Fitting a minibinder to a Frankia helix-turn-helix protein

The surface our binder covers is mostly helical, with nonpolar patches bordered by charged side chains. It belongs to a helix-turn-helix domain-containing protein from Frankia, and the binder is a 73-residue, three-helix miniprotein. Every structure and every change in binding here is predicted by computation, and none is confirmed by measurement.

Target sequence: MTEADYALELGRRLRAARNRRGLSLLDVQQRTHGRWTAGTLGAYERGSRTLRVHRLVELADLYDVPATLLVPPAAERRDVEALPPLVIDLRRLRKLPPTRTGPLRRWIAIVQVLRSDSSRDVLRLRRSDLQSLSRLYSTTPTTLYERLGAWGALVEPGEPVTAGHSRRRMPVARAHQQRS

Starting binder: MSEKERKFQEFLEELAEIVYRIKRKGIDEASEDLLQDSASIFLEMFESATGDSLEEIVKYQRRMLKKIRRYFQ

Each step edits the current lead, at first the starting binder, and is judged against it. Edited residues are always the binder's, and the partners they touch are the target's.

In the binder's second helix, Gln36 touches the target's Trp107, Leu114 and Asp129, Ser40 rests on Trp107, and Glu44 pairs with Arg135. Had the binder carried Q36L+S40T+E44I, would it hold on more firmly? Yes, more firmly, by prediction, and this becomes the current lead. Leu36 adds Val111 and Ser132 as partners, Thr40 hydrogen-bonds to Trp107, and Ile44 lies against Arg135 and Leu136. Together they probably bury more nonpolar surface.

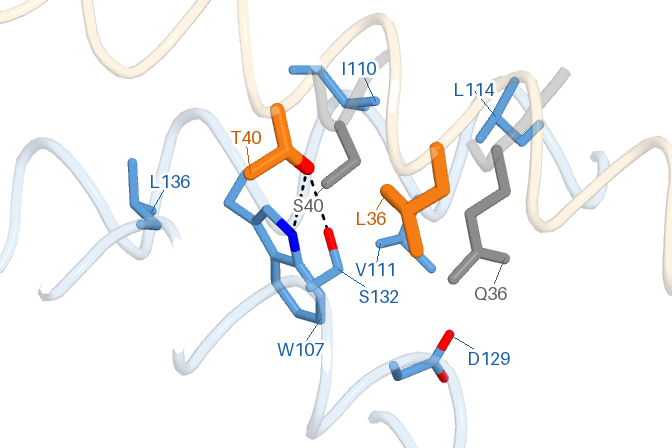
Q36L+S40T near the target's Trp107, Val111, Leu114 and Leu136, with old side chains gray, new ones orange and target residues blue. Here and below, any dashes link polar atoms that lie close in one sampled model; the text counts only contacts that most of the models share.

Say we engineer L36F+I41T+E47R, changing that leucine, an isoleucine on the target's Ala67 and Thr68, and a glutamate paired with Arg106. Gain, loss, or no real change? A large predicted loss. Phe36 keeps most of the leucine's partners, but Thr41 has no lasting contact, and Arg47 gives up the salt bridge for a hydrogen bond to Leu136's backbone. A positive charge near Arg106 is a plausible culprit.

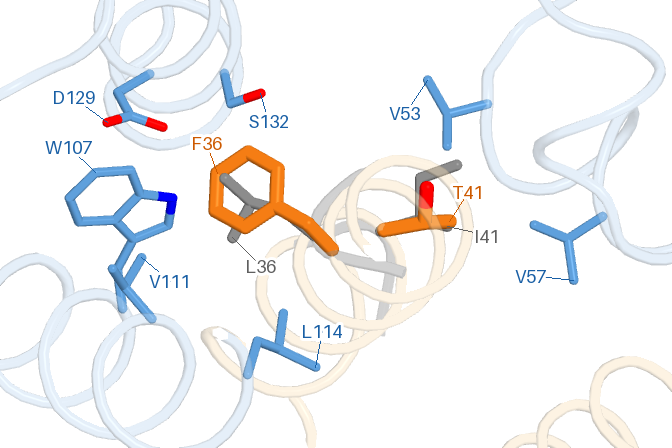
L36F+I41T with the target's Val53, Val57, Trp107 and Leu114.

The binder's Phe46 lies against the target's Arg106, and Tyr60, in the third helix, against Val57. Is the F46D+Y60W variant a stronger binder? No, it is predicted to be weaker. Trp60 keeps Val57 and adds Glu58, while Asp46 makes no steady contact. An aspartate near an arginine need not pair with it, and the ring's packing may be missed.

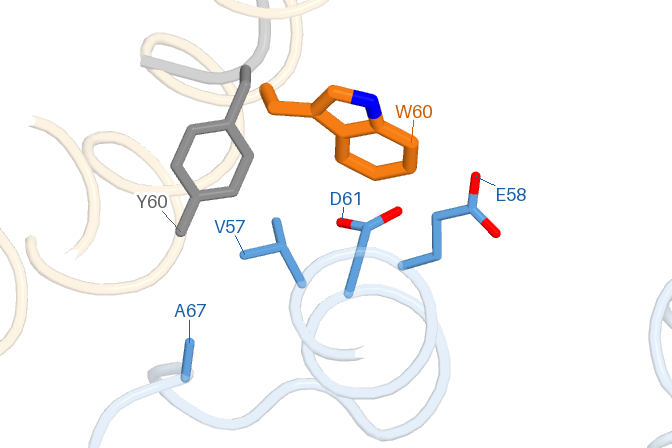
Y60W beside the target's Val57, Glu58 and Asp61.

The binder's Asp37 touches the target's Thr68 and pairs with Arg135, Ile41 covers Ala67 and Thr68, and Tyr60 meets Val57. Would D37N+I41L+Y60L tighten the grip? No, the modelled grip is about as firm as before. Asn37 only grazes the target, while Leu41 adds Val53 and Leu60 adds Asp61. New packing may offset the lost salt bridge.

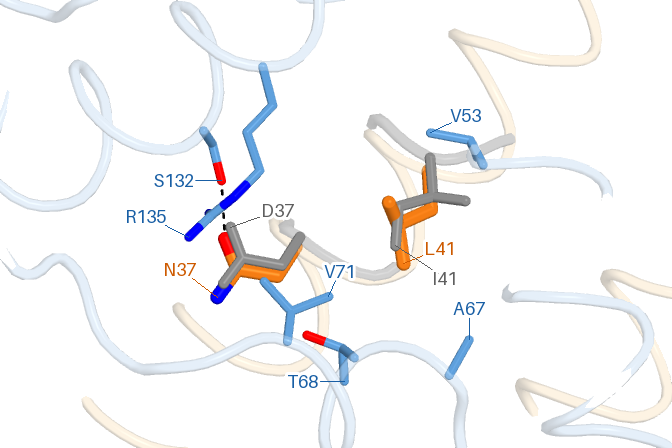
D37N+I41L near the target's Val53, Ala67, Thr68 and Arg135.

Suppose we make L36V+A39V, where the leucine spans the target's Trp107, Val111, Leu114, Asp129 and Ser132, and the alanine touches Ile110. Gain or loss? No real change is predicted. Val36 keeps the nonpolar partners and Val39 stays on Ile110, suggesting that the greasy contacts are the important ones at position 36.

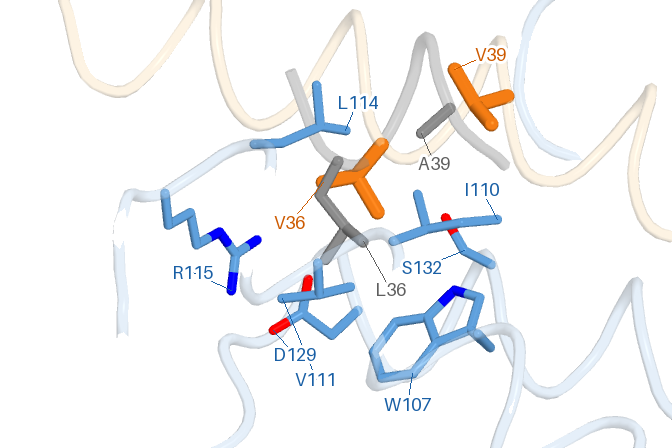
L36V+A39V among the target's Trp107, Ile110, Val111 and Leu114.

The binder's Lys4 sits near the target's like-charged Arg106, Glu32 pairs with Arg126, and Glu47 touches Pro103 and pairs with Arg106. Is K4D+E32L+E47P stronger? No, it is computed to be far weaker. Asp4 hardly reaches Arg106, Leu32 only brushes Leu114, and Pro47 loses touch. Both salt bridges go, and proline may also distort the helix.

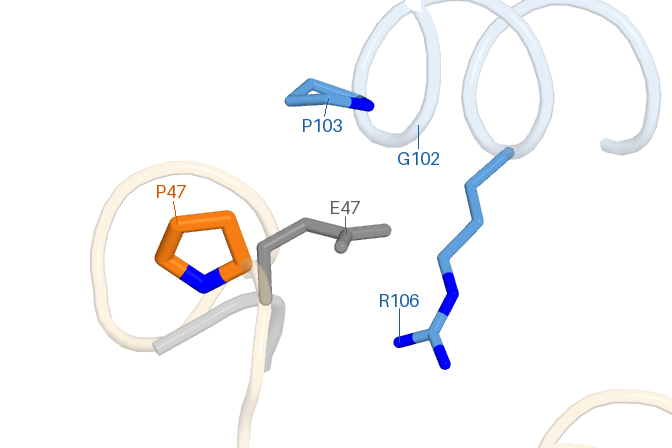
E47P beside the target's Gly102, Pro103 and Arg106.

In the binder, Leu12 rests on the target's Ala109 and Ile110, Asp33 hydrogen-bonds to Ser128 near the like-charged Asp129, and Tyr60 meets Val57. Would L12V+D33K+Y60W hold more firmly? No, about as firmly, in the prediction. Val12 and Trp60 make only glancing contacts, and Lys33 none that last, so these positions seem forgiving. That also casts suspicion on F46D in the earlier Y60W variant.

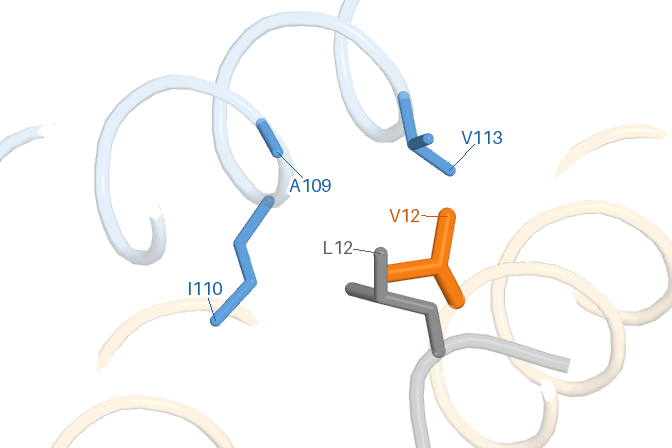
L12V near the target's Ala109, Ile110 and Val113.

Say we introduce D37N+Y60L+K67I. Asp37 meets the target's Thr68 and Arg135, Tyr60 meets Val57, and Lys67 pairs with Asp61 while touching Ala60, Asp64 and Val65. Gain, loss, or neither? A predicted gain, and all three edits enter the current lead. Asn37 keeps Thr68, Leu60 keeps Val57, and Ile67 settles on Asp61, Val65 and Pro66. D37N+Y60L made no difference alongside I41L, so Ile67 is the likeliest contributor, perhaps because covering this loop pays better than an exposed salt bridge.

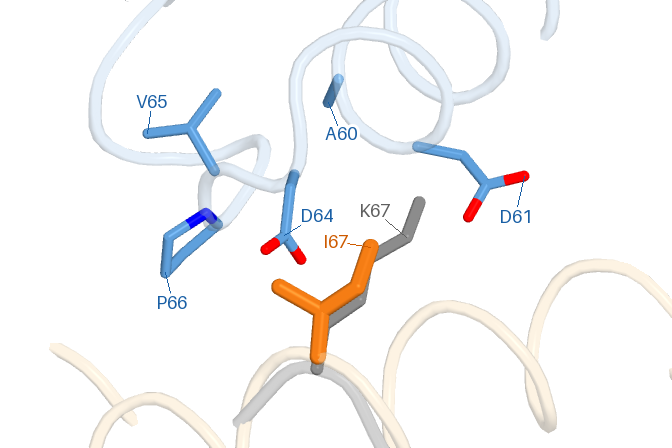
K67I against the target's Asp61, Asp64, Val65 and Pro66.

The binder's Glu47 meets the target's Pro103 and Arg106, and Tyr71 covers Pro66 and Leu69. Is E47R+Y71R a stronger binder? No, it is predicted to be much weaker, and the binder shifts on the target. Arg47 again bonds to Leu136's backbone, and Arg71 finds no steady partner. Every variant lacking Glu47 has fallen sharply, which implicates its salt bridge, although other edits always came along.

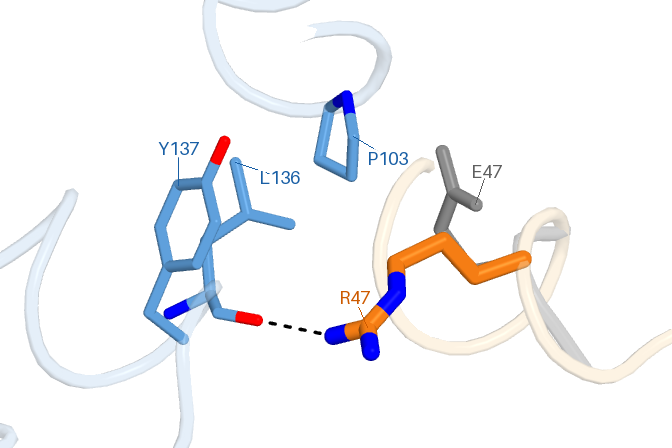
E47R near the target's Pro103, Leu136 and Tyr137, with the old binder laid onto the new pose.

The binder's Leu15 touches the target's Val113 and Leu114, Asp33 bonds to Ser128, and Asn37 rests on Thr68. Would L15S+D33Y+N37W hold on more firmly? No, the computed hold is much the same. Ser15 loses contact and Tyr33 skims Pro73, while Trp37 spreads over Thr68, Gln131, Ser132 and Arg135. The large ring may make up for packing lost elsewhere.

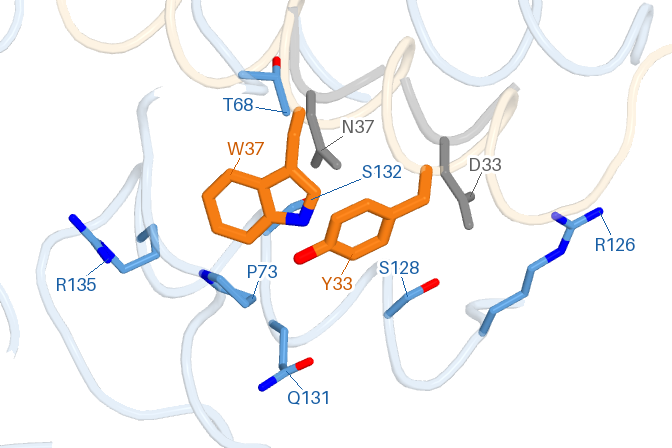
D33Y+N37W near the target's Thr68, Pro73, Ser132 and Arg135.

Suppose we build Y20R+M45I+I67K. Tyr20 has no steady partner, Met45 covers the target's Val53, His54 and Val57, and Ile67 lies on Asp61, Val65 and Pro66. Gain or loss? A predicted loss. Arg20 stays unengaged and Ile45 keeps the methionine's partners. Lys67 pairs with Asp61 and Asp64 but leaves Val65 and Pro66, apparently a poor trade, since exposed charges are already well solvated by water.

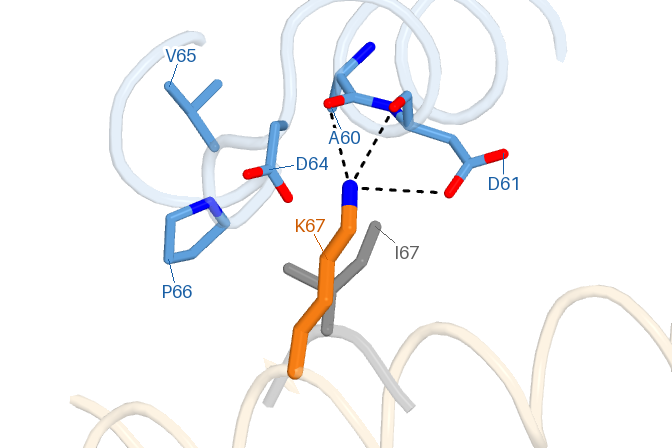
I67K beside the target's Asp61, Asp64, Val65 and Pro66.

The binder's Leu35 touches the target's Leu114, Ile44 touches Arg135 and Leu136, and Met64 touches Val57. Is L35Y+I44V+M64I stronger? No, it is modelled as weaker. Tyr35 and Ile64 keep their partners, but the shorter Val44 no longer reaches Arg135. Thinner packing there could matter, though the contacts cannot divide up the blame.

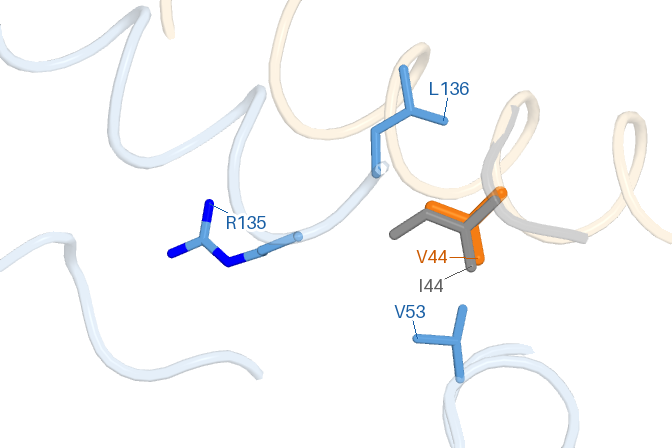
I44V near the target's Val53, Arg135 and Leu136.

The binder's Leu15 lies on the target's Val113 and Leu114, Asp33 bonds to Ser128, and Thr40 bonds to Trp107 and Ser132 while touching Leu136. Would L15K+D33V+T40S grip more firmly? No, less firmly, by prediction. Lys15 and Val33 lose contact, and Ser40 scarcely meets Trp107 and Ser132. Earlier variants tolerated lost contacts at 15 and 33, so threonine's missing methyl group is a reasonable suspect.

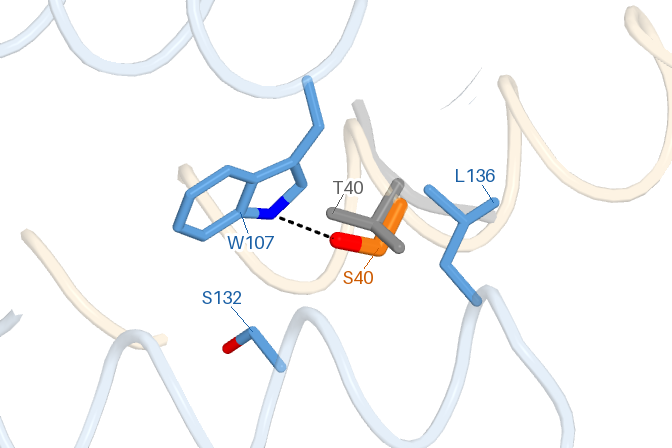
T40S among the target's Trp107, Ser132 and Leu136.

Say we try M45I+S48G+V58A, where only the methionine has steady partners, the target's Val53, His54 and Val57. Gain, loss, or neither? Neither, the prediction says. Ile45 keeps Val53 and His54, and Gly48 and Ala58 stay clear of the target. Isoleucine seems acceptable here, which strengthens the case against I67K in the earlier M45I variant.

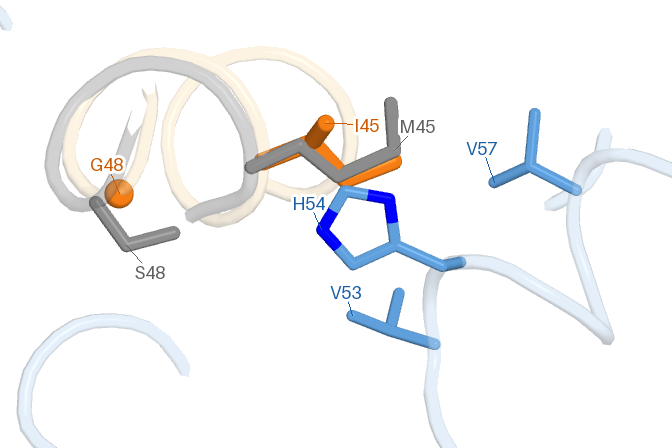
M45I+S48G with the target's Val53, His54 and Val57.

In the binder's first helix, Phe8 and Leu12 both cover the target's Ala109 and Ile110, and Phe8 also touches Arg106. Is F8L+L12V a stronger binder? No, it is expected to be weaker. Leu8 keeps only Arg106, Val12 meets Ile110 and Val113, and the binder's Phe11 slips off Ile110. L12V was tolerated before, so losing the ring, or shrinking both neighbors together, probably loosens this patch.

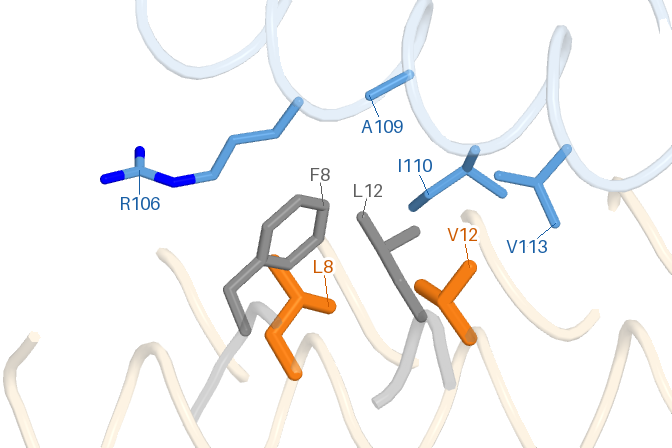
F8L+L12V against the target's Arg106, Ala109, Ile110 and Val113.

The binder's Leu36 sits among the target's Trp107, Val111 and Leu114, Met45 covers Val53, His54 and Val57, and Ile67 covers Asp61, Val65 and Pro66. Would L36Q+M45V+I67R hold more firmly? No, the predicted hold is looser. Gln36 bonds to Arg115 and Asp129 but leaves Trp107 and Val111, Val45 keeps only His54, and Arg67 pairs with Asp61 and Asp64 but leaves Pro66. Again, polar links seem not to repay lost packing.

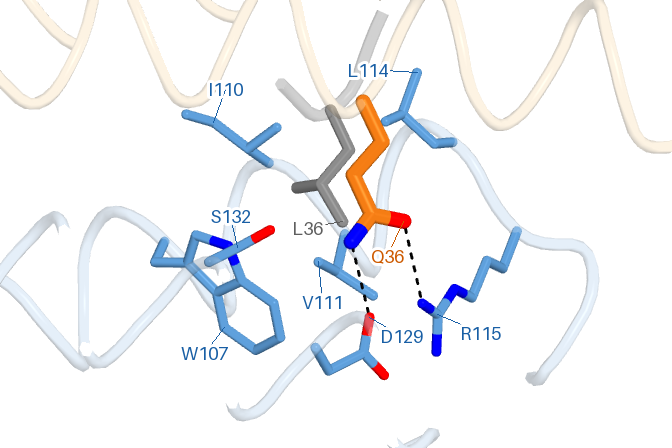
L36Q near the target's Trp107, Val111, Arg115 and Asp129.

Suppose we make L15Y+M64Q, replacing a leucine on the target's Val113 and Leu114 and a methionine on Val57. Gain, loss, or no real change? A predicted gain, and this becomes the current lead. Tyr15 lies on Ile110 and Val113, while Gln64 keeps Val57 and hydrogen-bonds to the backbone of Val65 and Ala67. Either edit may be responsible, though the amide offers bonds that methionine and isoleucine cannot.

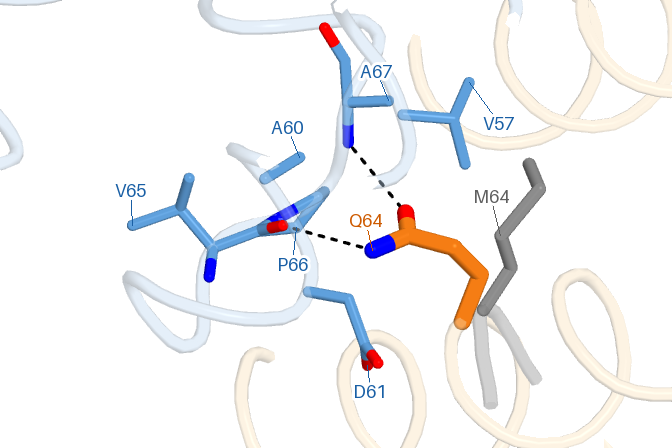
M64Q beside the target's Val57, Val65, Pro66 and Ala67.

That design, carrying L15Y+Q36L+D37N+S40T+E44I+Y60L+M64Q+K67I, is the best overall. It is predicted to bind far better than the start, and its interface is modelled with confidence.

Final binder: MSEKERKFQEFLEEYAEIVYRIKRKGIDEASEDLLLNSATIFLIMFESATGDSLEEIVKLQRRQLKIIRRYFQ

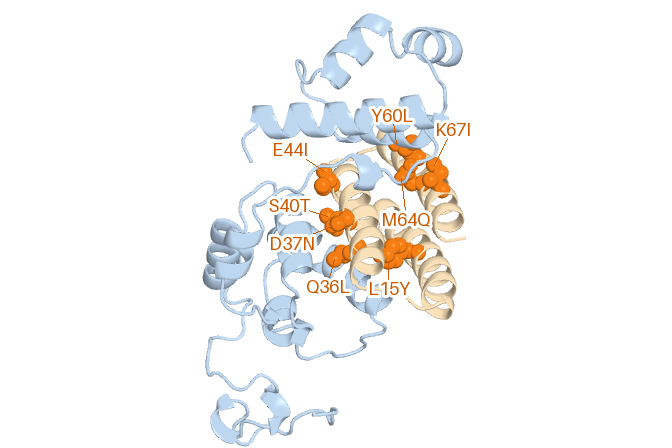
The final complex, with the target pale blue, the binder pale orange and side chains that differ from the start as orange spheres.

So what does this target want? The edits came in groups, so single positions remain inferences. Around the target's Trp107, Val111 and Leu136, the predictions favor a binder with leucine or valine at 36, threonine at 40 and isoleucine at 44. Near the target's Arg106 and Ile110, they favor glutamate at binder position 47 and aromatic rings at 8, 46 and possibly 15. From the target's Val53 to Pro66, they favor methionine or isoleucine at binder position 45, a backbone-bonding glutamine at 64 and isoleucine at 67. Binder positions 12, 33, 37 and 60 look more permissive. The predictions argue against arginine or proline at 47, smaller side chains at 8, 40 and 44, and trading nonpolar packing at 36 or 67 for polar contacts.